Sequence variants of a minibinder against bacterial 6,7-dimethyl-8-ribityllumazine synthase

The starting design is a helical minibinder of 78 residues that lays its first two helices against bacterial 6,7-dimethyl-8-ribityllumazine synthase, an enzyme of riboflavin biosynthesis.

Target sequence: MSVKVIEGQLTAPQGKIAIVAGRFNSFIVESLISGAIDCLRRHGVSEESLTVIKVPGAFELPFIVQQVARQRQYAGIIALGAVIRGGTPHFDYVAGECAKGIAQVMLSHELPISFGVLTTDNIEQAIERAGTKAGNKGAEAAMALIETLNVASMLGE

Starting design: HSYMTDEEAEESVKNLVYYFEKWVDEELSEVDLSSEDNKELHLRAAKALEKLAKEDAPDEVKDVKKAKKKVIKAIKKH

Computed backbone of the complex, before any changes:
Amino acid sequence: MSVKVIEGQLTAPQGKIAIVAGRFNSFIVESLISGAIDCLRRHGVSEESLTVIKVPGAFELPFIVQQVARQRQYAGIIALGAVIRGGTPHFDYVAGECAKGIAQVMLSHELPISFGVLTTDNIEQAIERAGTKAGNKGAEAAMALIETLNVASMLGE
Amino acid sequence: HSYMTDEEAEESVKNLVYYFEKWVDEELSEVDLSSEDNKELHLRAAKALEKLAKEDAPDEVKDVKKAKKKVIKAIKKH
């Protein structure tokens, strides 16, 4: 007897995808956006299916992601941003509230939202994860969304 | 989960350098460079990109050094 396994393929999901991105640390976030779009295109998603929505920073992401989810025009959302520890106290709480807010939107609206917000101790770590040999967090978030959408599609069959 | 090829890594670094150059030319003037944290952040970013270009995209080293010089010049005005 084998265990039944449901595993999503990495084929182009149906429907439109929104990318909601915080502009703060823009040279890093632009690279995350590029990586996400490149990943989606390599998996068969057309540019016509994509919309990029920019907000000031990671703090604004949960609110705008919720507004996008409420439109019911997208199969999924990719949230992108960069939060880098600096002279600001409470860094962990700000980053955590962004993640918690986005997770709450995903569950309350039953809409897949992948999380590609960098939360790092310094700028070097953010650069490393934004398009080096260590990878691109935006591309990783796009891949996670593709797989999640395909799993959800299989469950609806 | 796939490792980038050397060519893919080079292209990624070229894109990072491009975005940094564009940001230096278009947005650096909007940064509060009287802040020591902002001075340090942007200088470290330029140094990190220079190191990355030397390792993975050597044709970009001249361009990143030029952008780094612009950052240093802007910092010195404050």

Binder helix 1 runs from the target loop at A130 to K133 across to the target helix bearing S26, F27, E30, S31 and S34. Binder helix 2 covers target I123, E124 and I127, then meets the same loop at T132 and K133. All structures and effects described here come from comparing computed models, and none is measured. Edits always name binder residues, and each mutant is made from and judged against the current lead, initially the starting design.

1. The edit D37->S shortens a helix 2 residue that grazes target G87. The ranking is essentially unchanged, and the starting design remains the current lead. The serine forms a hydrogen bond to the backbone of target G86, with no evident benefit.

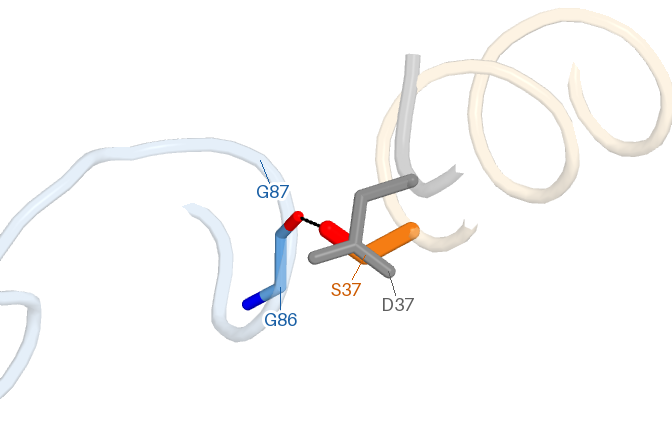
D37->S beside target G86 and G87, with the old side chain gray, the new one orange and target residues blue, as in all close-ups. The close-ups each come from a single predicted structure, whose polar contacts are dashed; a bond that most other predictions lack is treated as absent in the text.

2. Y19->F alters a helix 1 ring lying against target F27, E30, S31 and S34, while L52->V shortens a helix 2 contact with target T132. Predicted binding is stronger, and this mutant becomes the current lead. Both residues keep their partners, while binder W23 gains contact with target F27 and binder E8 loses its salt bridge to target R42. A better nonpolar fit is plausible, although this comparison cannot separate the edits.

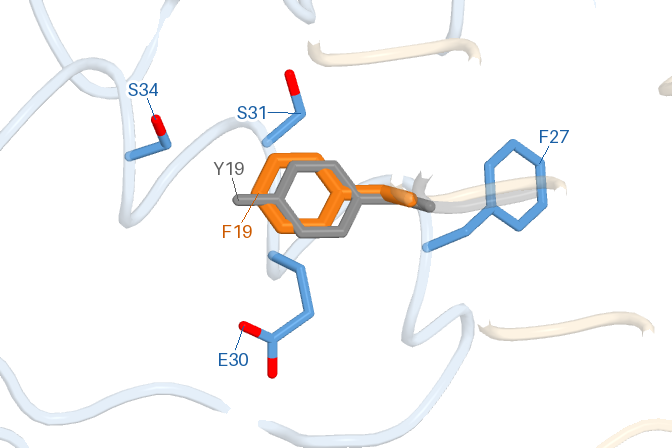
Y19->F with target F27, E30, S31 and S34.

3. A9->G, S12->Y, L16->E and D56->S are made together. Binder A9 and D56 touch target K133, binder S12 hydrogen-bonds to the target G131 backbone, and binder L16 sits loosely between the target's F27 helix and G131 loop. The mutant ranks far worse. The tyrosine reaches target N136 but lacks the hydrogen bond, and the glutamate meets target S31, I127 and A130. That lost bond, a partly buried charge and a helix-loosening glycine may all contribute.

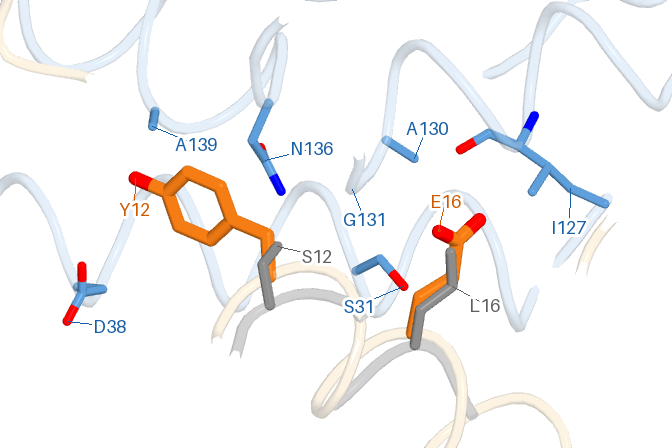
S12->Y and L16->E among target S31, I127, A130, G131 and N136.

4. In helix 1, E27->H replaces the hydrogen-bond partner of target S26. The predicted effect is neutral, so the edit is not kept. The histidine finds no lasting contact, which suggests that this bond contributes little.

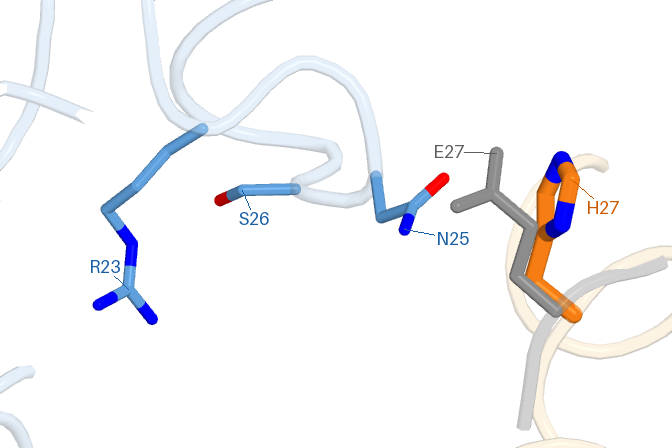
E27->H near target R23, N25 and S26.

5. Y3->W, in the N-terminal loop, accompanies L49->D in helix 2; the old residues only skim target K133 and I127, respectively. The pair is predicted to diminish binding. The tryptophan rests on target A139, while the aspartate stays near target I127. A carboxylate beside this nonpolar side chain is a likely cost, though neither edit is tested alone.

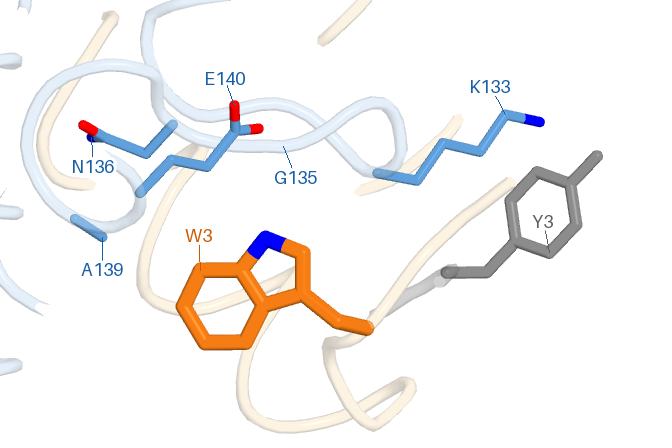
Y3->W with target K133, G135 and A139.

6. This mutant combines M4->S, L16->N, F19->L and R44->D. The methionine touches target T132 and G135, the leucine is loosely engaged, the phenylalanine covers the target F27 helix, and the arginine pairs with target E124. Predicted binding is weaker. The asparagine hydrogen-bonds to the target A130 backbone, but the serine disengages, the new leucine misses target F27 and S34, and the salt bridge disappears. These losses probably outweigh the added polar contacts.

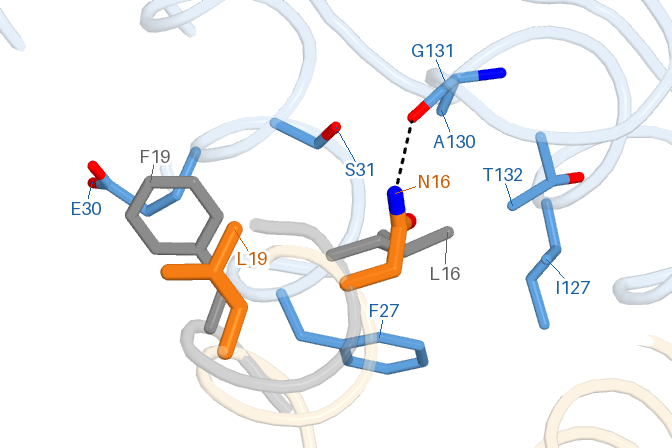
F19->L and L16->N facing target F27, E30, S31, A130 and T132.

7. F19->Y restores the hydroxyl on the ring covering the target F27 helix, and D56->Y replaces a helix 2 neighbor of target K133. The result is inferior by the score. Binder Y19 keeps the same partners and Y56 adds target T132, which binder M4 releases. The hydroxyl may be costly to bury, but the contacts do not settle the cause.

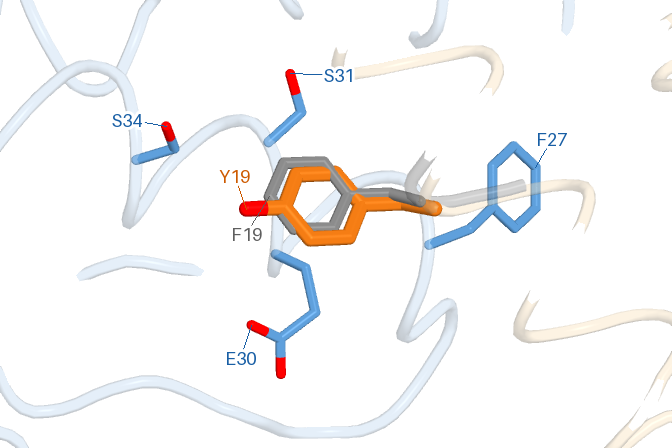
F19->Y against target F27, E30, S31 and S34.

8. F19->G removes the side chain spanning target F27, E30, S31 and S34. The predicted effect is negative. Only a faint contact with target F27 survives, implying that the ring's coverage matters, although glycine may also destabilize helix 1.

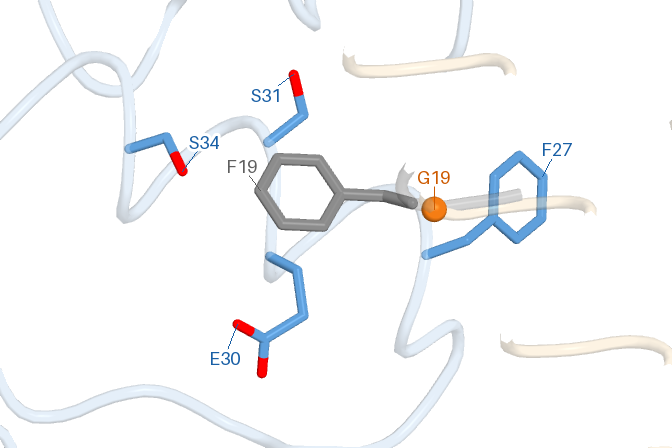
F19->G opposite target F27, E30, S31 and S34.

9. M4->E, N15->T, F19->L and E27->Q alter, respectively, a contact with target T132 and G135, a marginal one with target S34, the ring on the target F27 helix and the hydrogen bond to target S26. The mutant ranks worse. Binder E4 and Q27 hold no stable contacts, T15 stays marginal, and L19 again misses target F27 and S34. As in mutant 6, reduced nonpolar coverage is a reasonable explanation.

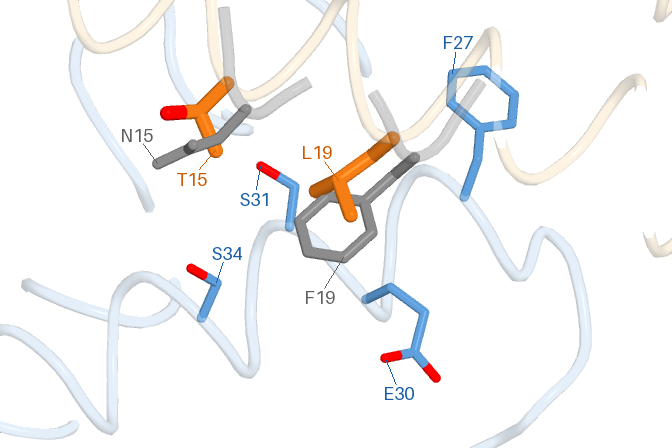
F19->L and N15->T alongside target F27, E30, S31 and S34.

10. Y3->H, A9->V, E27->P and A45->E come together. The first two positions lie by target K133, the third bonds to target S26, and the fourth touches target I123. Predicted binding is much weaker. The valine shifts to target T132, the histidine and proline make no lasting contact, and the new glutamate meets target F27 and I123. Salt bridges to target K133 and E124 also vanish. Proline within a helix and charge against a hydrophobic patch are both plausible causes.

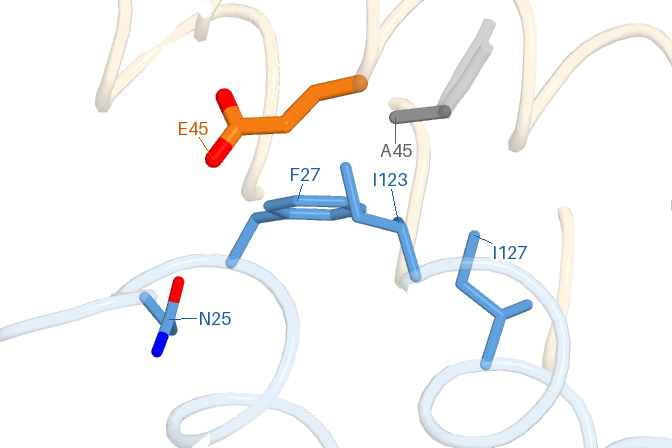
A45->E amid target N25, F27, I123 and I127.

11. A45->F alone enlarges the helix 2 alanine facing target I123. The predicted effect is strongly negative, even though the ring reaches target F27, I28, I123 and I127. Both larger residues tried here occur in far poorer mutants, suggesting that the helix needs a small side chain to seat properly.

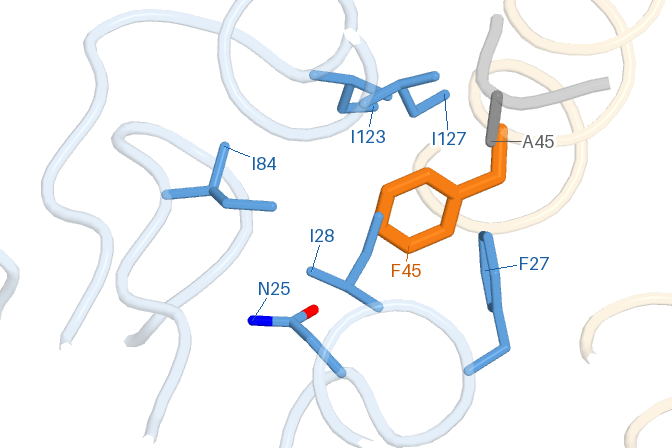
A45->F with target F27, I28, I123 and I127.

12. F20->Y adds a hydroxyl to a helix 1 ring touching target F27. The edit is predicted to boost binding and is carried into the current lead. The tyrosine has the same partner, so the contacts leave the gain unexplained.

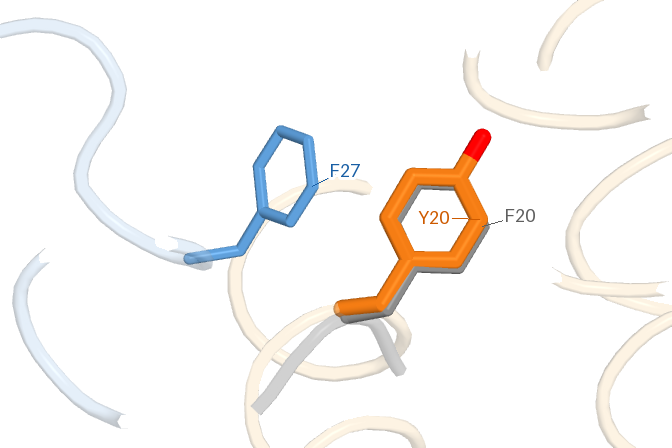
F20->Y next to target F27.

13. W23->Y, L41->K and D56->Y change residues touching target F27, I123 and K133, respectively, while D59->E lies off the interface in helix 3. By the score, this mutant is inferior. Both tyrosines retain the old partners, but the lysine exchanges target I123 for a hydrogen bond to target N25. Giving up that hydrophobic contact may account for the decline.

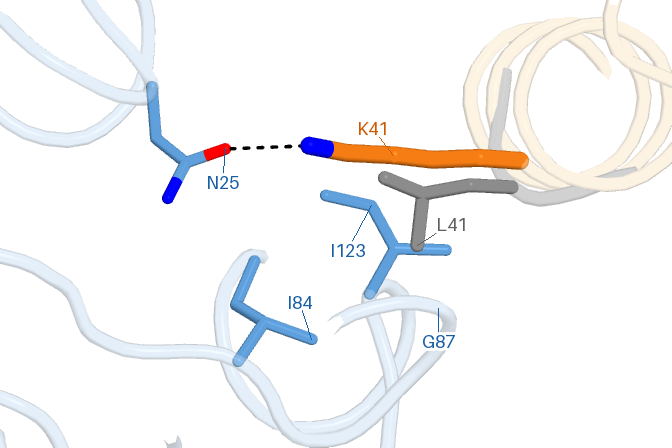
L41->K near target N25, I84, G87 and I123.

14. A9->V and D56->Y replace neighbors of target K133, while W23->F and L41->F replace residues on target F27 and I123, respectively. The mutant ranks better, and all four edits enter the current lead. Binder F41 keeps target I123 and extends to I84, G86 and G87. The valine moves to target T132, binder F23 stays on target F27, and the tyrosine only brushes target K133. The broader reach of binder F41 is an attractive explanation, since glycines leave backbone exposed for a flat ring, but no mutant isolates it.

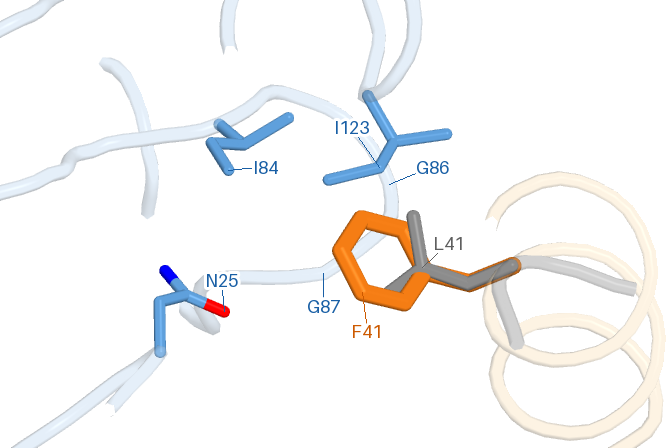
L41->F with target N25, I84, G86, G87 and I123.

15. L49->W enlarges a residue now resting on target F27 and I127. Predicted binding is about the same, and leucine is retained. The indole adds target I28 and I123, but binder L16 and F19 lose target F27, so gains and losses may cancel.

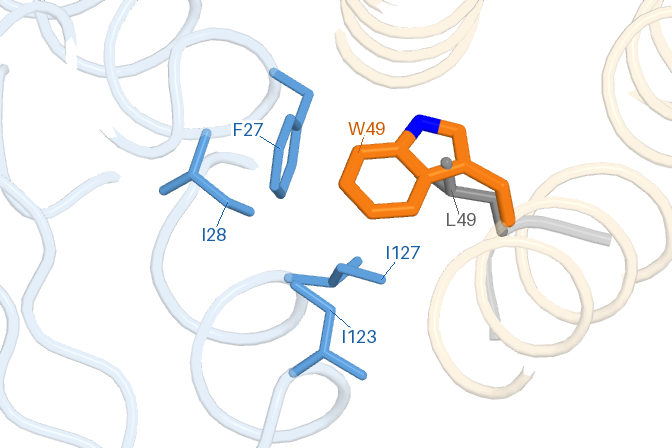
L49->W among target F27, I28, I123 and I127.

16. E8->A removes a helix 1 carboxylate that pairs with target R42 in the current lead. The ranking hardly moves, and the edit is set aside. The alanine has no persistent partner, so the salt bridge appears dispensable, perhaps because water competes for both charges.

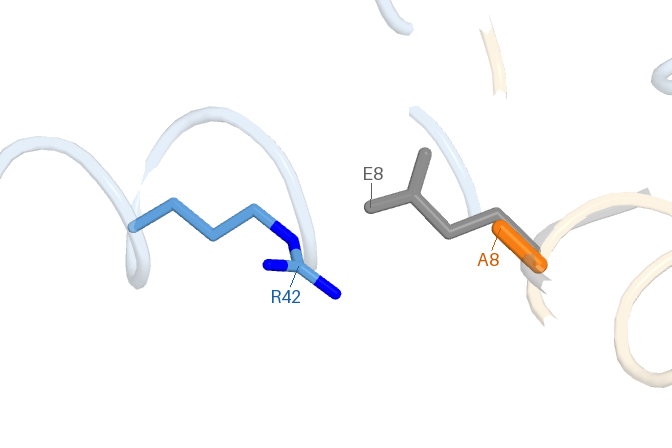
E8->A opposite target R42.

17. V52->L returns the residue touching target T132 to its starting identity. Predicted binding is weaker, so valine stays. The leucine still meets target T132, but binder V13 loses that contact, and new interactions with target K133 do not compensate. The smaller valine probably lets both helices close around this loop, which supports a contribution from L52->V in mutant 2.

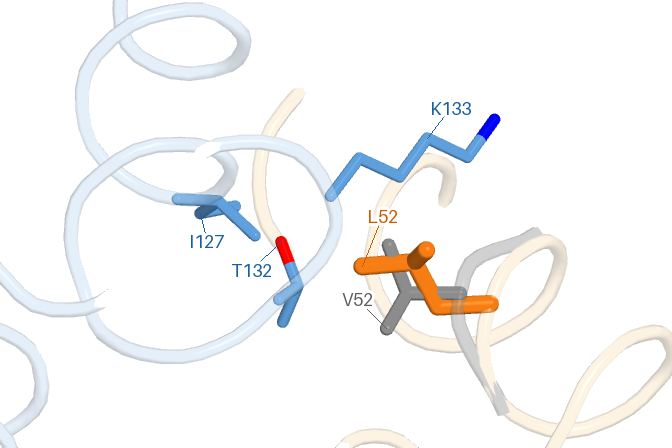
V52->L beside target I127, T132 and K133.

18. D37->E lengthens a side chain at the fringe of target G86. The predicted effect is negligible, and the current lead stands. The glutamate contacts that glycine more fully, but as with serine, closer contact from this position seems to add little.

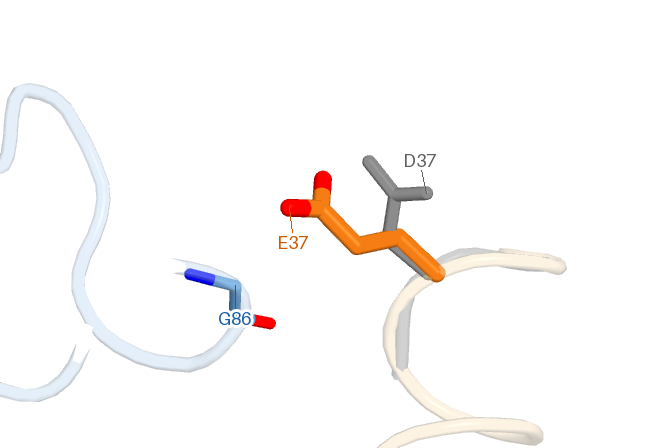
D37->E near target G86.

The best design overall is mutant 14, which carries A9->V, Y19->F, F20->Y, W23->F, L41->F, L52->V and D56->Y. It ranks far better than the starting design, and its interface is predicted with confidence.

Final design: HSYMTDEEVEESVKNLVYFYEKFVDEELSEVDLSSEDNKEFHLRAAKALEKVAKEYAPDEVKDVKKAKKKVIKAIKKH

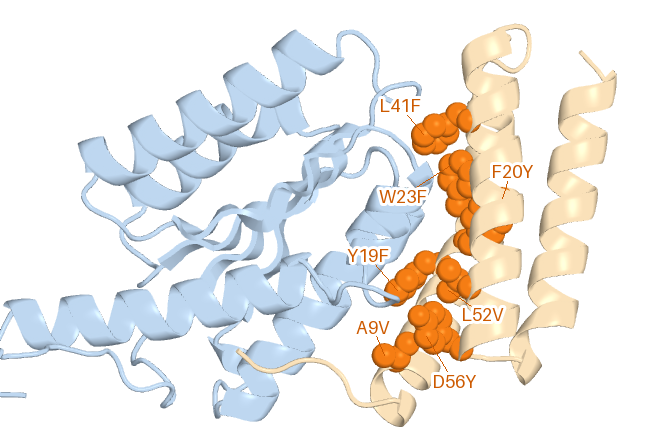
The whole final complex, with the target pale blue, the binder pale orange and side chains that differ from the start as orange spheres.

The predictions favor a largely hydrophobic face around target F27, formed by binder L16, F19, Y20, F23 and L49. Single edits support a ring at position 19 and tyrosine over phenylalanine at position 20. At the target G131 and T132 loop, the favored design uses binder M4, a hydrogen bond from S12 to the target backbone, and compact valines at 9, 13 and 52, of which only the last is tested alone. Binder F41 covers the target patch of I84, G86, G87 and I123, and binder R44 pairs with target E124, although evidence for both comes from combined edits.

The models are largely indifferent to the polar contacts tested singly at binder positions 8, 27 and 37, and extra bulk at 49 brings no gain. They disfavor a large residue at 45, leucine at 52 and loss of the ring at 19. With less certainty, they also argue against charges at 16, 41, 45 and 49, polar replacements for binder M4, and glycine or proline within helix 1.